Client: The target is a bacterial phosphotyrosine protein phosphatase I domain-containing protein: MPHRVLILCTGNCVRSQMAEGLLRRLGGSGYEVHSAGSRPNGFVSPLAIEAMGKVGIDISGHRSKSVAEFEGQKFDTVITVCDSAAEECPAFPGAQRIHWSIWDPGNATGSQEEKLAAFCRVREELASRLRQFLADRVLAEEAATKKP

The starting minibinder is: NDEERDKVLRKLRKRFEKIAEKIAKEGIKNFSKEVKEELKEELMEIYEELRKDFLKKFRNGELDDELFSAFMDLKHEVRKVLREIREELEKEEN

This is the structural model for those sequences.
Amino acid sequence: MPHRVLILCTGNCVRSQMAEGLLRRLGGSGYEVHSAGSRPNGFVSPLAIEAMGKVGIDISGHRSKSVAEFEGQKFDTVITVCDSAAEECPAFPGAQRIHWSIWDPGNATGSQEEKLAAFCRVREELASRLRQFLADRVLAEEAATKKP
Amino acid sequence: NDEERDKVLRKLRKRFEKIAEKIAKEGIKNFSKEVKEELKEELMEIYEELRKDFLKKFRNGELDDELFSAFMDLKHEVRKVLREIREELEKEEN
């Protein structure tokens, strides 16, 4: 059975969407990844789509979704990527809870190029944290299991 | 280096795919106990090579994203098939 991960932010248009694409890519077939928002904006940010495209991940078909769609489902891990989502989203009993306070690149100012660069920097911060998450899980599996 | 690790992963993937193809054609239940044991031993060798060659670099973040993903996929698939073979061998002992 795959490890089921739910990634949450407020709008489900930037940070959680980029994290969903990254985790799905990095974790592979052993991971089932979803994202949602406490107050979804109803779209995926074009700058998030562009930033992800630069690393070969197409999120243009992703949907901005309410966390309500996932209530009652079981998840193995729930990751909140903004403080508001950590406060507003329902509990998912039994899930490992992880919180990352990720800056909202939607707040970036400047030229379109400068805004895109901010999205790319947040993408890289998310990727770094997701690699660490996966590494920690692999190490925990090896410590708990003598043989596969 | 990453290029050398990529070659090792592809070689391990190819070895695994041979086993997966054999299982898909015949089904685990249709193998003799002796064949199941041989497949188990080969899968354990693949897993151990994955463990020795990649776990430290994986843990330290020293793999690029393609190698990271390929390692995660192969590790998961090998563990899954090993579990299935072991379960079938345990049924035959009862």

Consultant: Every structure and outcome here is a computed prediction, not a measurement.

Client: Tell me what swapping the binder's Arg79 to Lys does to affinity for the target.

Consultant: It leaves predicted affinity about unchanged. In helix 3, arginine only grazes the target's Glu142 and Thr145, while lysine forms a salt bridge with its Glu141. That pairing brings no clear gain, so the starting design remains the current lead.

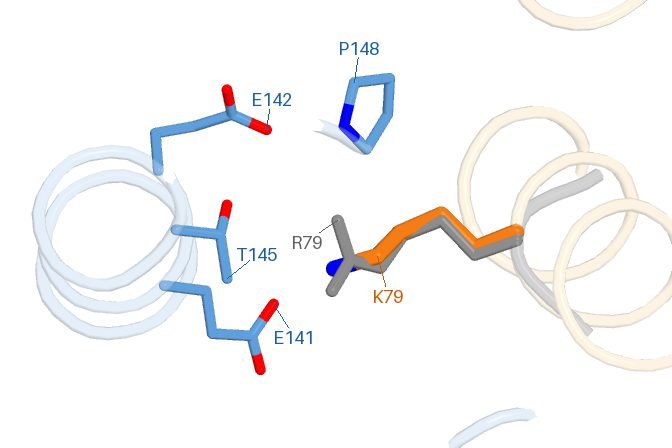
Arg79 to Lys, with the old side chain gray, the new one orange, and target residues including Glu141, Glu142 and Thr145 blue. In every panel, a dashed line is a polar contact in that particular model; some don't hold up in repeat predictions, and the text doesn't count them.

Client: How do Met72 to Glu and Arg79 to Tyr alter the way the binder recognises the target?

Consultant: Predicted recognition worsens sharply, and both are dropped. Met72, in helix 3, rests against the target's Tyr31, Leu134 and Val138, but the variant cannot be placed reliably. A charge on that hydrophobic patch may be costly, though the tyrosine could also matter.

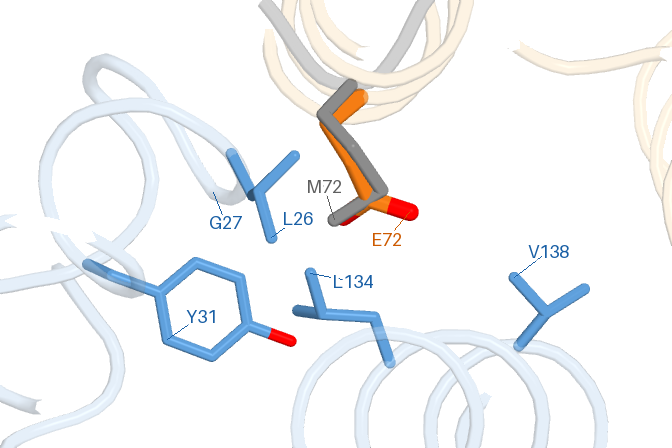
Met72 to Glu beside target Tyr31, Leu134 and Val138.

Client: Up, down, or flat: binding after Glu66 to Asp and Ser69 to Ala?

Consultant: Up, as modelled, making this the current lead. In helix 3, Glu66 has no lasting partner, whereas aspartate forms a salt bridge with the target's Arg25. Alanine gives up serine's hydrogen bond to that arginine's backbone and just brushes target Arg25 and Leu26. Either swap could be responsible.

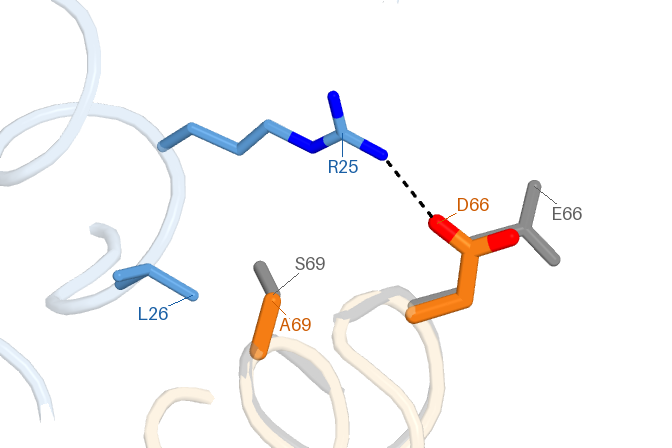
Glu66 to Asp and Ser69 to Ala beside target Arg25 and Leu26.

Client: Does the Ala69 to Val variant bind less well than the current lead?

Consultant: No, it is predicted to bind better, and valine is kept. Its larger, branched side chain presses against target Arg25 and Leu26, which alanine hardly reaches. The binder also shifts: its Phe54 gains target Ala135, its Arg59 loses target Leu139, and its Tyr47 switches a hydrogen bond from target Glu142 to Glu141. The benefit may therefore extend beyond local packing.

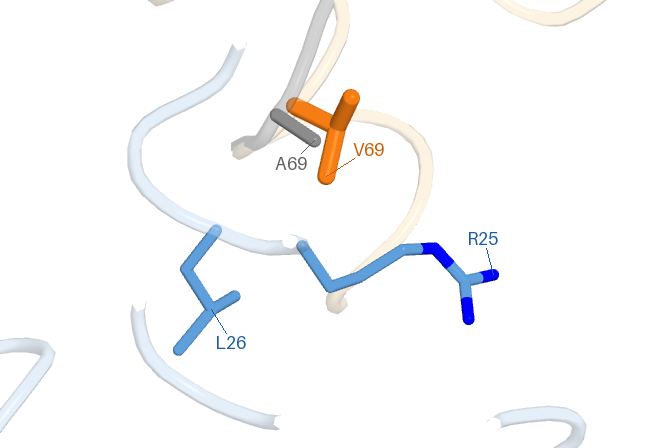
Ala69 to Val beside target Arg25 and Leu26.

Client: Tell me whether Val35 to Ile leaves binding better or worse.

Consultant: Neither; predicted binding looks about equal. This helix 2 position makes no persistent target contact with either side chain, and valine stays.

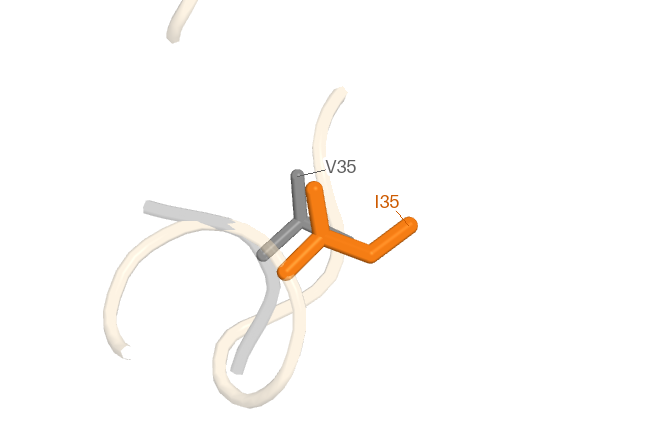
Val35 to Ile, with no target residue near enough to draw.

Client: What do Arg51 to Trp and Arg86 to Leu do to affinity?

Consultant: They greatly lower predicted affinity, so both arginines stay. Arg51, in helix 2, forms a salt bridge with target Glu142 and a hydrogen bond to the backbone of target Val138. Arg86, in helix 3, lies against target Lys147 and Pro148. The variant has no dependable bound arrangement; lost polar contacts or tryptophan's bulk might explain that.

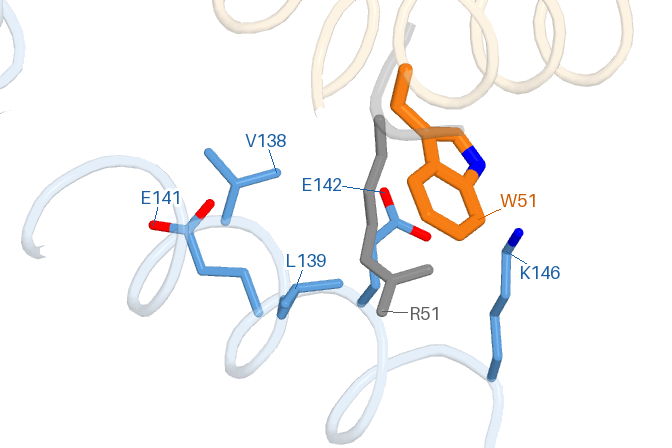
Arg51 to Trp beside target Val138, Leu139 and Glu142.

Client: How does Met72 to Val alter recognition?

Consultant: Modelled recognition becomes far worse, and methionine stays. Its long, flexible chain lightly touches target Leu26, Gly27, Tyr31, Leu134 and Val138, while valine sits against Gly27 alone. The binder's Arg79 also loses a salt bridge with target Glu141. Reach seems to matter in this particular design.

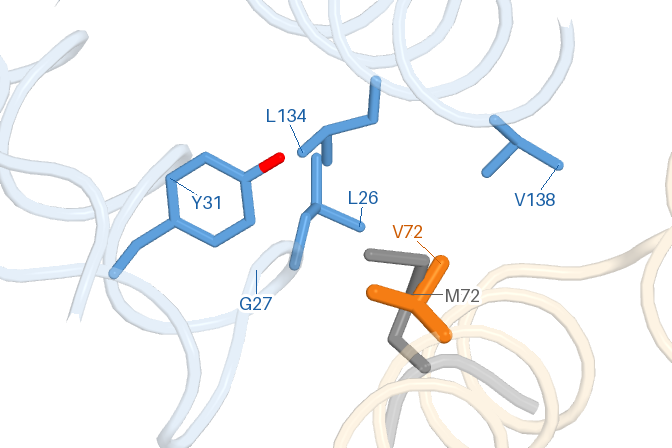
Met72 to Val beside target Gly27, Tyr31, Leu134 and Val138.

Client: Up, down, or flat after Leu55 to Ile and Phe68 to Val?

Consultant: Down, by prediction, so neither is kept. In helix 2, isoleucine retains leucine's contacts with target Val138 and Leu139 and adds Ala135. In helix 3, valine holds target Leu26 and Arg131 but loses Leu134. Removing the aromatic ring plausibly loosens the packing, although the pair doesn't isolate that effect.

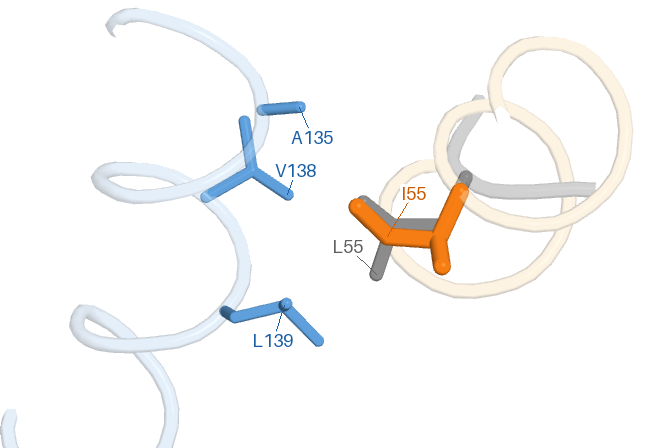
Leu55 to Ile beside target Ala135, Val138 and Leu139.

Client: Does the variant with Glu48 to Leu and Met72 to Lys bind less well?

Consultant: Yes, far less well in the prediction, and it is set aside. Glu48, in helix 2, only skims target Glu142 and Ala143, while Met72 faces a largely nonpolar patch. No convincing complex emerges after the swaps. Charge at position 72 is again a suspect, but leucine may contribute.

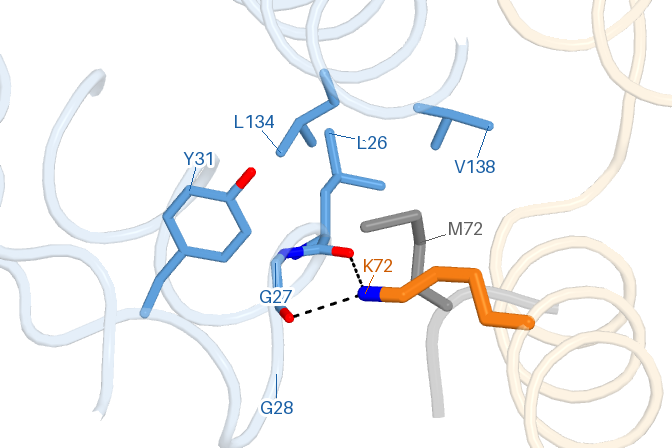
Met72 to Lys beside target Leu26, Tyr31, Leu134 and Val138.

Client: Do Lys7 to Pro and Asp73 to Glu leave binding better or worse?

Consultant: Better, as computed, and both carry forward. In helix 3, Asp73 merely grazes target Gly28; glutamate, one carbon longer, hydrogen-bonds to the backbone and side chain of target Ser29. The binder's Met72 also settles against target Leu134 and Val138. Position 7, in helix 1, has no stable target contact either way, so glutamate is the likelier contributor, though proline could affect the fold.

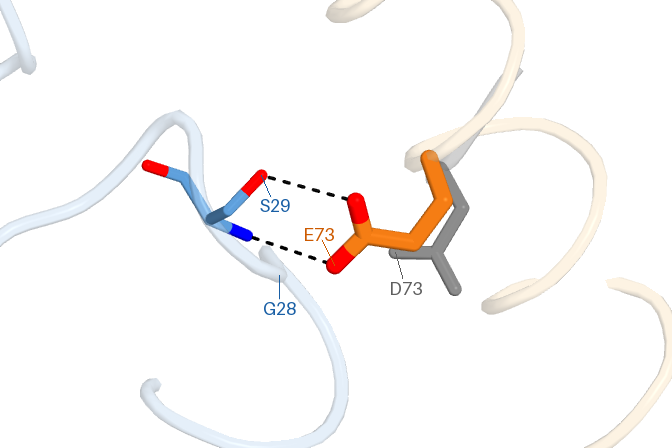
Asp73 to Glu beside target Gly28 and Ser29.

Client: Tell me what Phe58 to Met and Glu73 to Ala do to affinity.

Consultant: They lower expected affinity, so the current lead stands. Phe58, in helix 2, covers target Arg131, Gln132 and Ala135; methionine keeps only the last. Alanine forfeits the hydrogen bonds to target Ser29. Either loss could account for the decline.

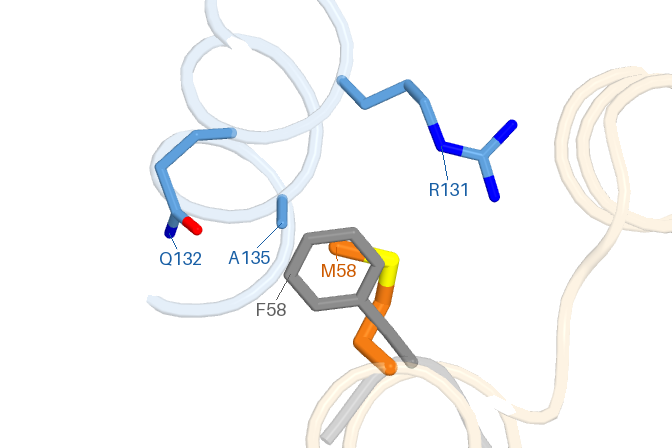
Phe58 to Met beside target Arg131, Gln132 and Ala135.

Client: How do Tyr47 to Arg and Phe54 to Leu alter recognition?

Consultant: Predicted recognition worsens greatly, and both helix 2 aromatics stay. Tyrosine hydrogen-bonds to target Glu141, whereas arginine only brushes target Thr145. Leucine keeps phenylalanine's contact with target Val138 but loses Ala135. The binder's Arg51 also trades backbone hydrogen bonds for a salt bridge. Shape may matter more here than added positive charge, though the two effects are entangled.

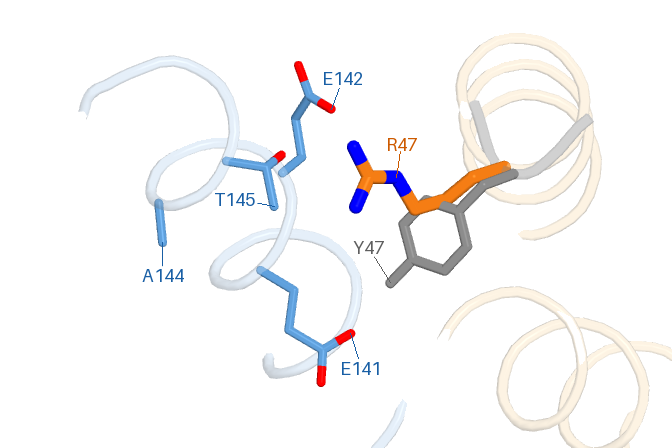
Tyr47 to Arg beside target Glu141, Glu142 and Thr145.

Client: Up, down, or flat after Arg51 to Val and Arg83 to Leu?

Consultant: Predicted binding goes up, and both join the current lead. Valine gives up arginine's hydrogen bonds to the backbone of target Val138 and Leu139, and nestles against Val138 and Glu142. Nearby, the binder's Tyr47 gains packing with target Glu142 and Thr145, and its Met44 with target Lys146. In helix 3, position 83 loses a faint contact with target Met1. A compact residue may let helix 2 seat better, but neither swap is tested alone.

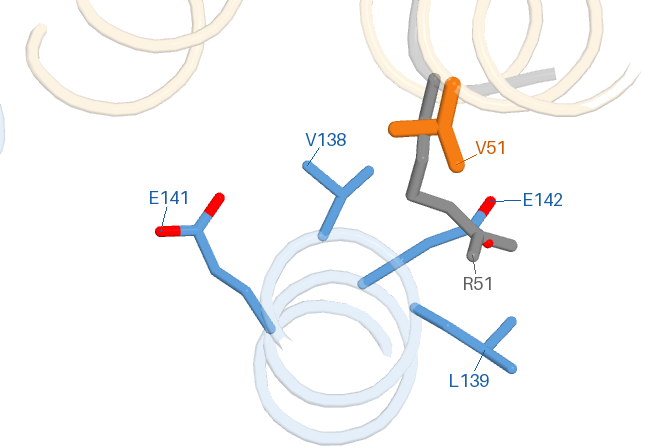
Arg51 to Val beside target Val138, Leu139 and Glu142.

Client: Does the variant with just Met72 to Glu bind less well?

Consultant: Yes, less well as modelled, so methionine remains. Its packing against target Val138 gives way to glancing contacts across the patch, and the binder's Tyr47 loses its hydrogen bond to target Glu141. This supports the inference that charge fits poorly here.

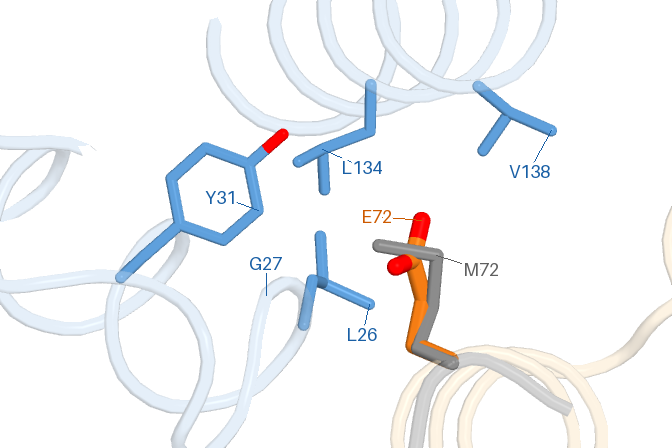
Met72 to Glu beside target Leu26, Tyr31, Leu134 and Val138.

Client: Do Val69 to Ala and Met72 to Val leave binding better or worse?

Consultant: Neither; computed binding looks about equal, and the current lead stands. Alanine keeps target Leu26 but loses Arg25, while position 72 moves from target Val138 to Gly27. The contacts don't explain why valine at 72 is tolerated now but so costly earlier; the surrounding sequence may matter.

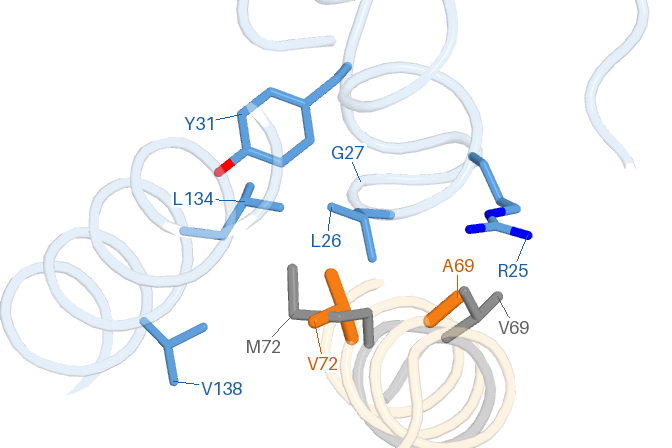
Val69 to Ala and Met72 to Val beside target Arg25, Leu26, Gly27 and Val138.

Client: What do Val69 to Ala and Glu77 to Gln do to affinity?

Consultant: They leave predicted affinity about unchanged, and neither is adopted. Alanine loosens the contact with target Arg25 and Leu26. In helix 3, Glu77 has no regular partner, while glutamine hydrogen-bonds to target Ser29. The gain and loss may cancel.

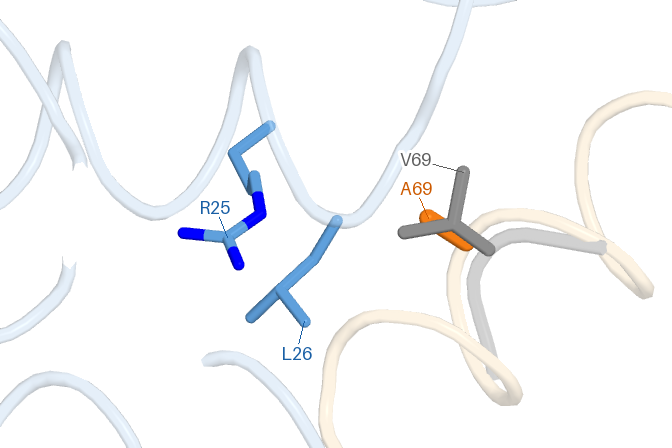
Val69 to Ala beside target Arg25 and Leu26.

Client: Which design comes out best overall?

Consultant: The one carrying Lys7 to Pro, Arg51 to Val, Glu66 to Asp, Ser69 to Val, Asp73 to Glu and Arg83 to Leu. It is predicted to bind far better than the start, with a confidently modelled interface: NDEERDPVLRKLRKRFEKIAEKIAKEGIKNFSKEVKEELKEELMEIYEELVKDFLKKFRNGELDDDLFVAFMELKHEVRKVLLEIREELEKEEN

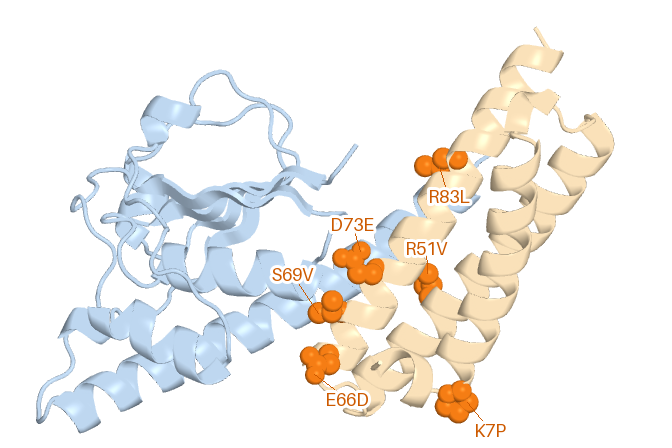
The final complex, with the target pale blue, the binder pale orange and the changed side chains as orange spheres.

Client: What does this target want from a binder?

Consultant: The predictions favor hydrophobic side chains on helices 2 and 3 covering the target's Leu26, Leu134, Ala135, Val138 and Leu139. On the binder, that means phenylalanines at 54, 58 and 68, leucine at 55, methionine at 72, and compact valines at 51 and 69, although alanine at 69 is tolerated in some combinations.

Around that core, they favor well-placed polar groups: binder Tyr47 and Lys75 meeting target Glu141, binder Asp65 pairing with target Arg131, and binder Glu73 reaching target Ser29.

They disfavor charge at 72, and shortening that residue is risky. Variants that replace the interface aromatics or put tryptophan at 51 also fare poorly, though that evidence comes entirely from paired swaps.